The starting design was a nanobody modelled against the bacterial toxin HicA.

Target sequence: MKEITEDIAMLQQRIASIKFNELVRICDRWFGNPRINGGSHRVYAMPWPGDPRVNIQQGRGNTAKAYQVKQVIDALSRLEGQHGSA

Starting nanobody: QVQLVETGGGLVQAGGSLRLSCAASGSISSLKAMGWFRQAPGKEREFVATIVLRVGNTYYADSVKGRFTISRDNGKNMVYLQMHSLKPEDTAIYYCAAANNAGAYRAEYYDYWGQGTQVTVSS

This is the structural model for those sequences.
Amino acid sequence: MKEITEDIAMLQQRIASIKFNELVRICDRWFGNPRINGGSHRVYAMPWPGDPRVNIQQGRGNTAKAYQVKQVIDALSRLEGQHGSA
Amino acid sequence: QVQLVETGGGLVQAGGSLRLSCAASGSISSLKAMGWFRQAPGKEREFVATIVLRVGNTYYADSVKGRFTISRDNGKNMVYLQMHSLKPEDTAIYYCAAANNAGAYRAEYYDYWGQGTQVTVSS
Repeated sequence: MKEITEDIAMLQQRIASIKFNELVRICDRWFGNPRINGGSHRVYAMPWPGDPRVNIQQGRGNTAKAYQVKQVIDALSRLEGQHGSA
Repeated sequence: QVQLVETGGGLVQAGGSLRLSCAASGSISSLKAMGWFRQAPGKEREFVATIVLRVGNTYYADSVKGRFTISRDNGKNMVYLQMHSLKPEDTAIYYCAAANNAGAYRAEYYDYWGQGTQVTVSS
């Protein structure tokens, strides 16, 4: 899927700079509806057990936490790799 | 708003094969995943397989890997479970499930459920 590859590449370039709302849009696109815990804490269901998990929470000023962006990259990469594996 | 109908259950001897079908209808455009769960008498409902609809990735419980294949019909809202090398411990009611999220091994993440189809594997 060309779109998932583009999203992964963009996230890799912007780990420190991506805004929370941008990260949410990507997560909703690929993982669907989250569960909302404690305000803005969003928990997405993964098709596999355990890690990577995708749990994201807004930082100060619409910021995204770098380790959570890395979690999203890992989860998207797993989706992309398993889809394309032969 | 989403209806799921399973077909294809039945009685089969150990080592045999069976194919289950699930038709989805209704407000299906928001679905992200479809999958299969099973429940044997006196046991909790257990994950069998899921397919992530947008990317096509498939995931299986360890107990069925290499024997079961989940697939979907291209351009249709049909999901299948092809079962080979069936064992008596595969005996259960098999449920089709669908989710507005990527789906997980946990039944709690699935929003819609079919009524189930019985699979019985005789020894």

Residues are numbered sequentially along each chain, not by an antibody scheme. All structures and effects described here were computed from predicted models of the interface, not measured.

The nanobody engaged the toxin through all three loops. In CDR1, K32 hydrogen-bonded to the backbone of target R29. In CDR2, R54 formed a salt bridge with target E3, V52 and Y59 lay against target P47, and N57 hydrogen-bonded to the backbone of target L79 and H83. In CDR3, N100 and A102 made backbone-to-backbone hydrogen bonds with target N33 and F31, respectively, while Y105 rested against target W48 and P49. Each round mutated the parent sequence, the best design up to that point, and was compared with it.

The first round tried A102→P in CDR3, and predicted binding was weaker. The variant could not be placed reliably on the target. Proline has no amide hydrogen and restricts the backbone, which may have disturbed the pairing with target F31.

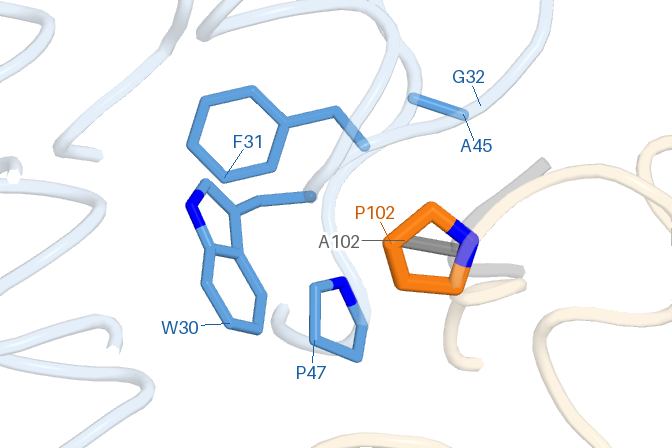
A102→P near target W30, F31 and P47, with the old side chain gray, the new one orange and target residues blue. The close-ups each come from a single predicted structure, whose polar contacts are dashed; the text follows the consensus of the predictions, so the two can differ.

Next door, G103→R sent computed binding sharply down. Glycine had only grazed target A45, M46 and P47, and the arginine variant found no dependable binding mode, perhaps for lack of room.

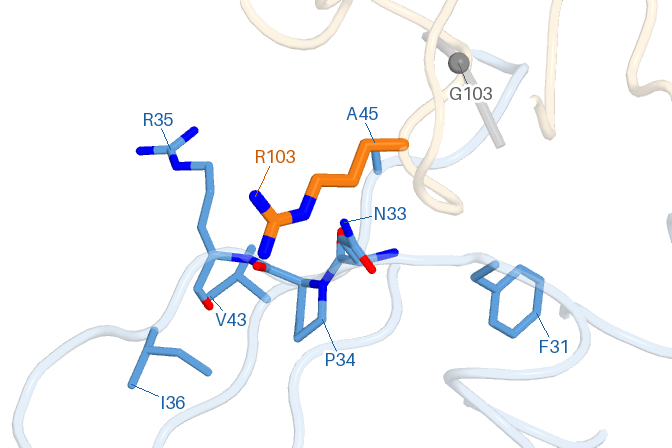
G103→R laid onto the parent's pose, near target F31, N33 and R35.

G103→F was disfavored by the calculation. Its placement was also uncertain, so offering a hydrophobic ring to this largely nonpolar patch did not appear to help.

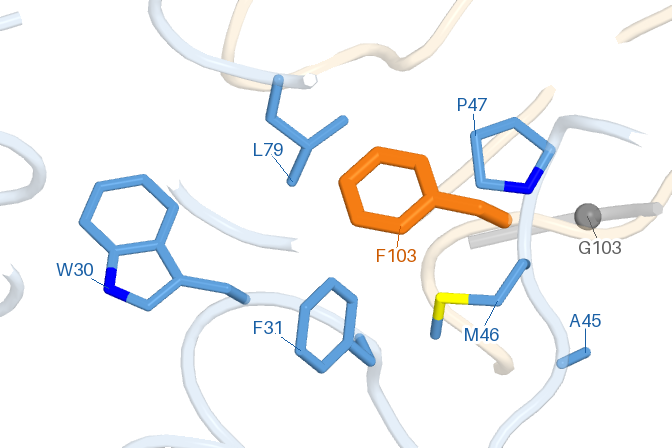
G103→F laid onto the parent's pose, near target A45, M46 and P47.

With G103→S, the modelled interaction got weaker. Even this small side chain left the pose unresolved, suggesting that the position needed glycine's minimal size or its backbone freedom.

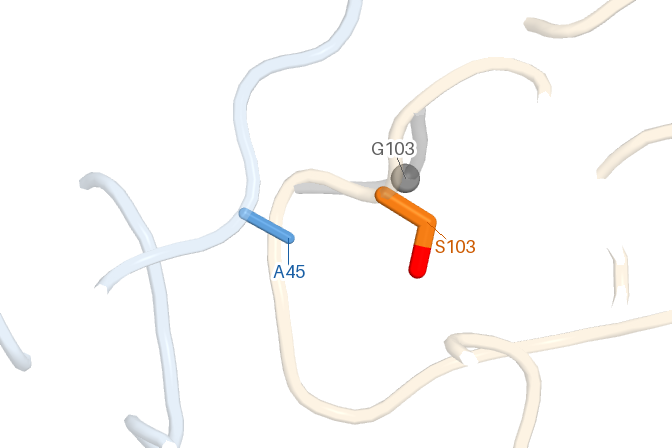
G103→S beside target A45.

A102→L was expected to enhance affinity greatly. Leucine kept alanine's backbone bond and contact with target F31 and also reached target P47 and L79. It probably filled a hydrophobic hollow that a methyl group had left mostly empty. This variant became the parent sequence.

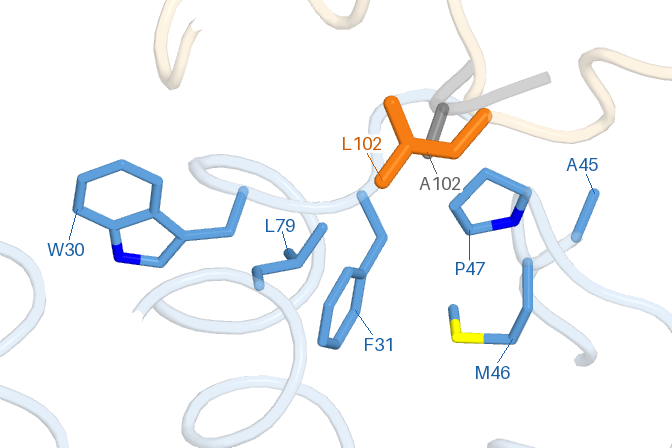
A102→L among target F31, P47 and L79.

The next round combined T58→S and Y59→S in CDR2 with Y105→F in CDR3, and computed binding went down. Position 58 remained peripheral, and F105 kept tyrosine's contacts. S59 gained a hydrogen bond to the backbone of target P47 but gave up the ring's packing against target P47, W48 and Q82 and its bond to Q82. Binder N57 also lost its bonds to the target backbone. Removing the ring at 59 was a plausible cause, though it was not tested alone.

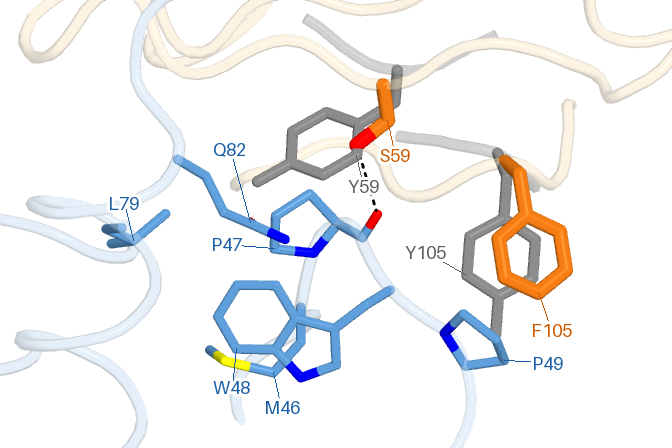
Y59→S and Y105→F near target P47, W48, P49 and Q82.

G103→D made predicted binding much weaker. Like glycine, aspartate only brushed target A45 and M46, but binder L102 lost its backbone bond to target F31 and binder Y109 came away from target A45. A side chain here seemed to unsettle the surrounding loop.

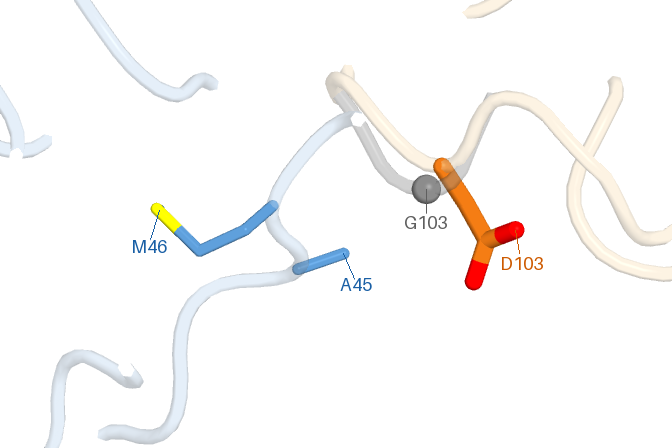
G103→D beside target A45 and M46.

In CDR2, N57→S left computed binding about the same. Serine kept the hydrogen bond to target L79 and the contact with Q82 but dropped the bond to H83, which apparently mattered little. The parent sequence was retained.

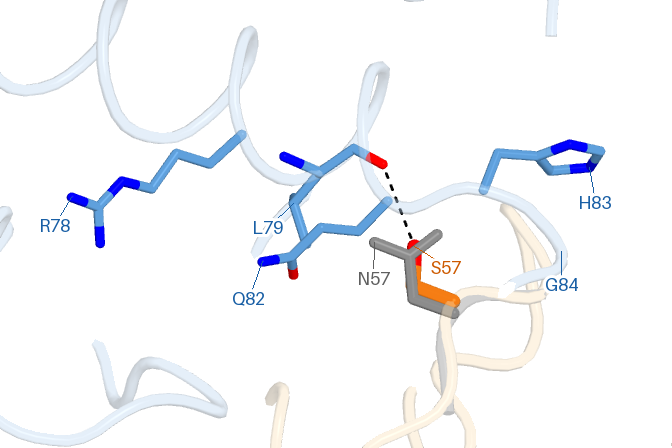
N57→S near target L79, Q82 and H83.

N100→G, N101→L and Y105→R, made together in CDR3, were strongly disfavored by the calculation. The parent's backbone bond to target N33 and ring contacts with target W48 and P49 could not be followed into the variant, whose pose was unreliable. No single mutation could be blamed.

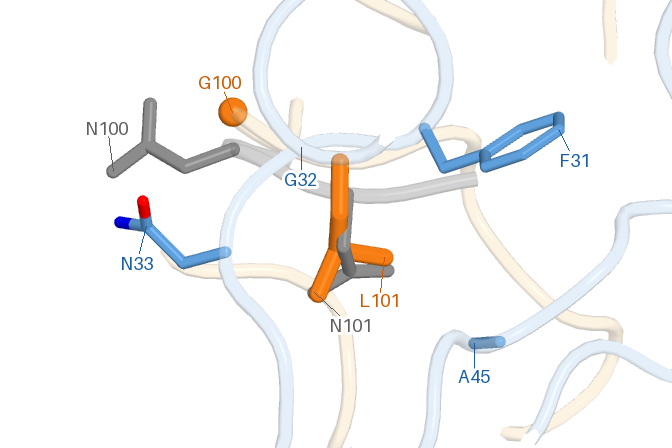
N100→G and N101→L near target F31, G32, N33 and A45.

G56→S in CDR2 made no appreciable difference to the modelled interaction. A glancing contact with target H83 gave way to one with G84, as might be expected at the rim of an interface. The mutation was not kept.

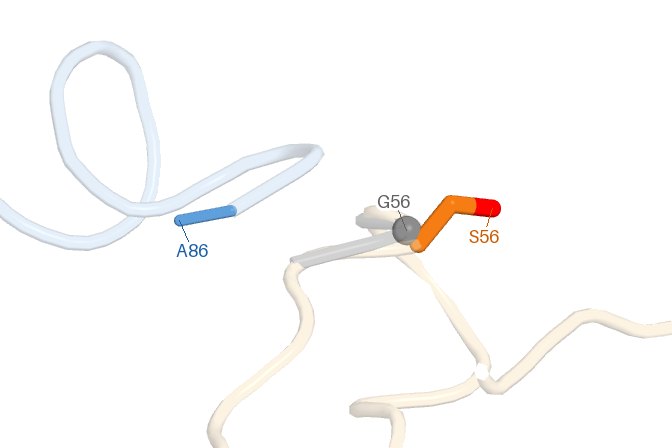
G56→S near target A86.

With N57→Y, predicted binding was stronger. Tyrosine gave up asparagine's bonds to the target backbone, but spread across target P47, W48, R78, L79 and Q82 and hydrogen-bonded to R78. Nearby, binder T58 gained a backbone bond to target Q82, while binder Y59 lost its bond to Q82 and reached target P49. Covering nonpolar surface with a ring was apparently worth more than the lost bonds. Y57 joined L102 in the parent sequence.

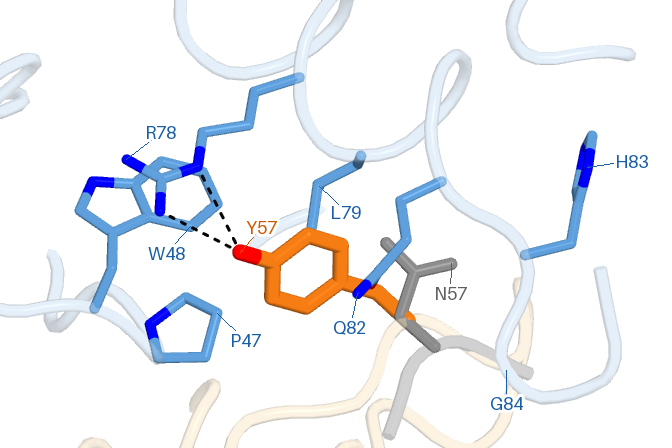
N57→Y among target P47, W48, R78, L79 and Q82.

After N100→K, N101→Y and Y109→I in CDR3, computed binding fell steeply. Y101 leaned against target N33, but K100 and I109 made no lasting contact, forfeiting the backbone bond to target N33 and the packing against target A45. Binder L102 also lost its bond to target F31 and its contact with L79. Together, the mutations seemed to loosen CDR3 from the target.

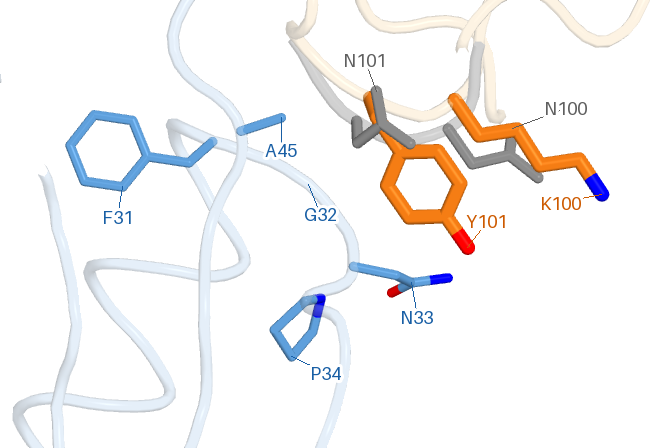
N100→K and N101→Y near target G32, N33 and A45.

N100→H was neutral in the calculation. Histidine preserved the bond to target N33, which uses the backbone and so need not depend on a particular side chain. Binder N101 settled against target A45, but the parent sequence stayed as it was.

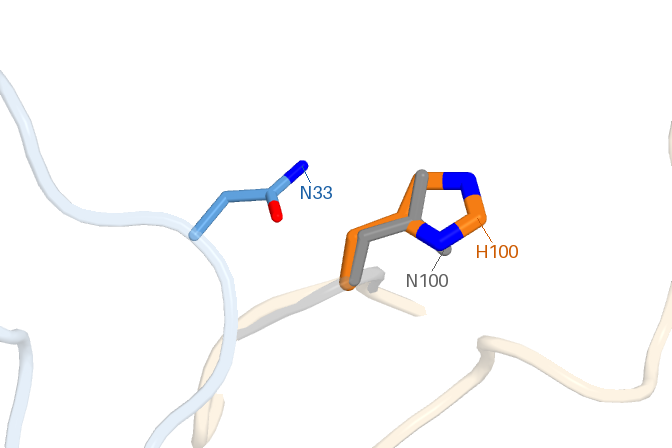
N100→H beside target N33.

A104→Y in CDR3 was expected to reduce affinity. Alanine had skimmed target A45, M46 and P47, whereas tyrosine lay against target W48 and P49. Binder R54 also came close to target R29, another positive charge, but that had happened in neutral rounds too. The contacts did not clearly explain the loss.

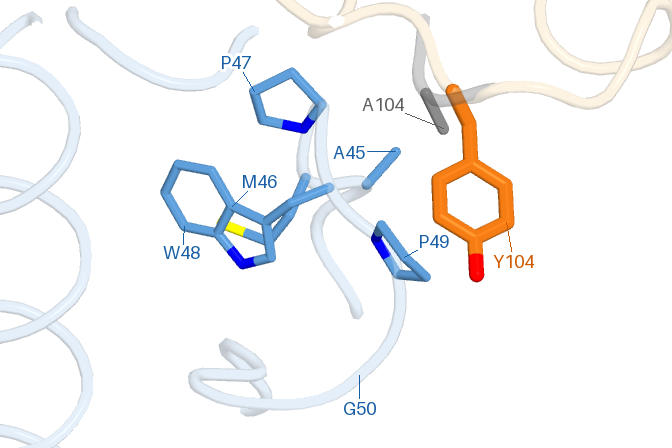
A104→Y near target P47, W48 and P49.

G56→Y weakened the modelled interaction. The ring met only target G84, with no obvious hydrophobic site to fill. Since serine had been tolerated, bulk was a likelier problem than the loss of glycine.

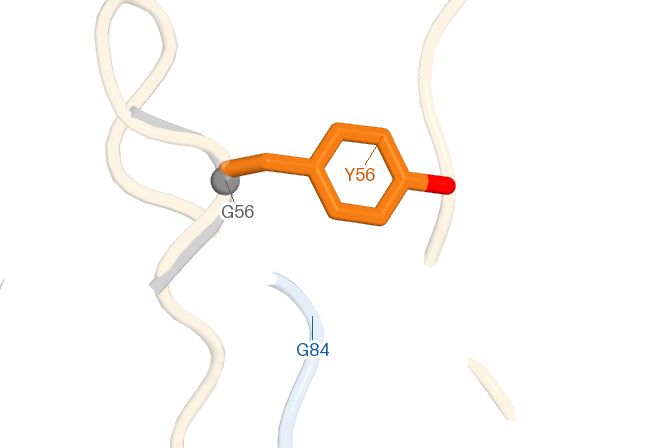
G56→Y beside target G84.

When N100→H, A104→G and Y105→G were combined, computed binding went up. H100 kept the backbone bond to target N33, and binder N101 again met target A45. G104 lightly touched target M46 and P47, while G105 only grazed P47, giving up tyrosine's packing against W48 and P49. Because N100→H alone had been neutral, the gain probably involved one or both glycines. They may have let the loop relax, but the contacts did not reveal a cause. All three mutations were carried forward.

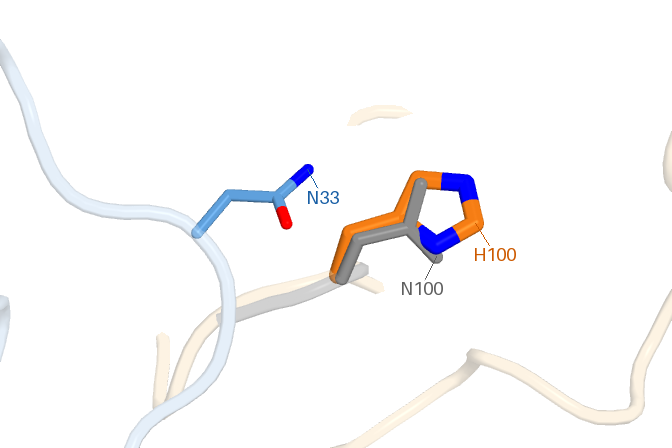
N100→H, one of this round's mutations, beside target N33.

Y57→S was expected to reduce affinity substantially. Serine bonded to the backbone of target L79 and touched Q82, but the ring's contacts with target P47, W48, R78 and L79 disappeared, as did its bond to R78. This supported the idea that the position rewarded aromatic coverage.

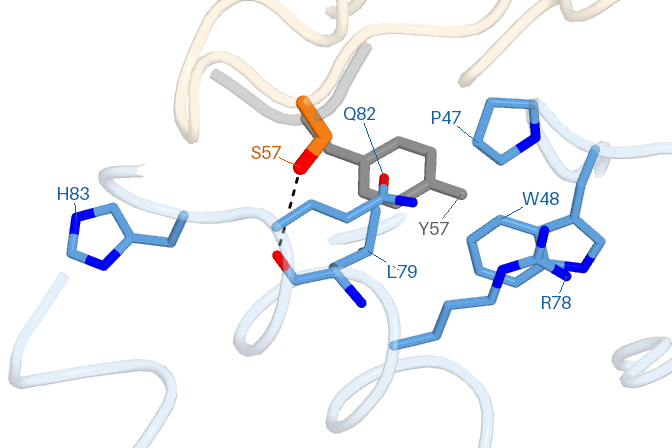
Y57→S near target P47, W48, R78 and L79.

Y57→R, H100→G and G104→A together made predicted binding far weaker. R57 traded the ring's contacts for hydrogen bonds to the backbone of target L79 and E80. G100 still bonded to target N33, and A104 made the same light contacts as glycine. Losing the tyrosine was the likeliest cause, given the preceding round, although the other mutations may have contributed.

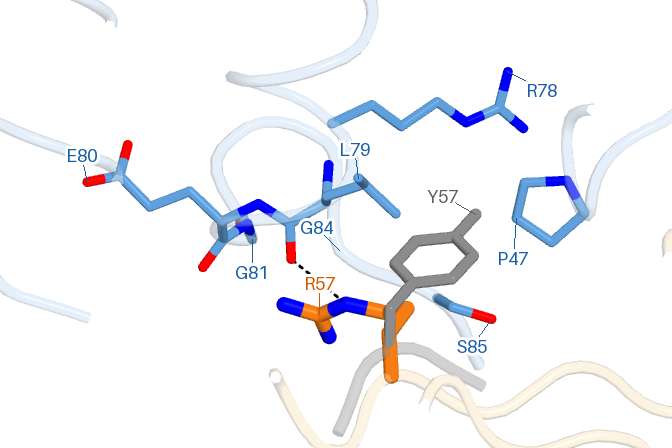
Y57→R near target P47, R78, L79 and E80.

The best design overall carried N57→Y, N100→H, A102→L, A104→G and Y105→G. Its interface was modelled with confidence, and its predicted binding was far stronger than that of the starting nanobody.

Final nanobody: QVQLVETGGGLVQAGGSLRLSCAASGSISSLKAMGWFRQAPGKEREFVATIVLRVGYTYYADSVKGRFTISRDNGKNMVYLQMHSLKPEDTAIYYCAAAHNLGGGRAEYYDYWGQGTQVTVSS

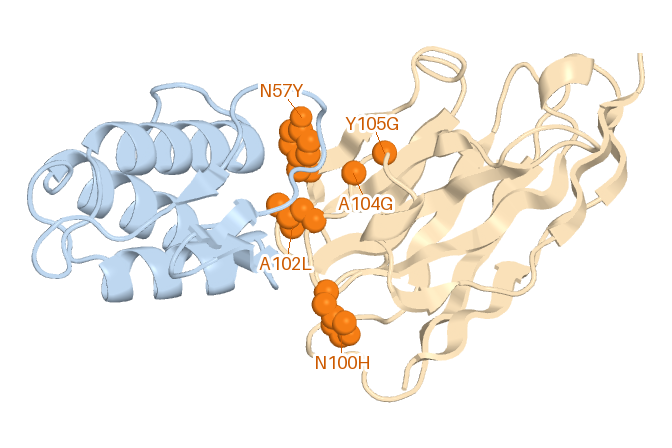
The final complex, with the target pale blue, the nanobody pale orange and the side chains that differ from the start as orange spheres.

For this target, the predictions favored covering the nonpolar surface around F31, P47, W48 and L79 from two loops. Binder position 102 did best with leucine, an aliphatic side chain that reached into this patch while preserving the backbone bond to target F31. Position 57 did best with tyrosine, which combined broad packing with a hydrogen bond to target R78. Binder V52, V55 and Y59 added nonpolar contacts, while K32, the R54 salt bridge to target E3 and the backbone bond from position 100 to target N33 supplied polar ones. Binder N101 and Y109 rested against target A45. These supporting contacts persisted in the final model, but their individual worth was not established.

Just after L102, the calculation favored a loop without bulk: glycine at 103, where every replacement tried lowered predicted binding, and glycines at 104 and 105, which were tested only in combination. It disfavored proline at 102, tyrosine at 56 or 104, and giving up the ring at 57 for hydrogen bonds to the target backbone. Added size was predicted to help only where it covered the nonpolar patch and left the backbone pairing of CDR3 intact.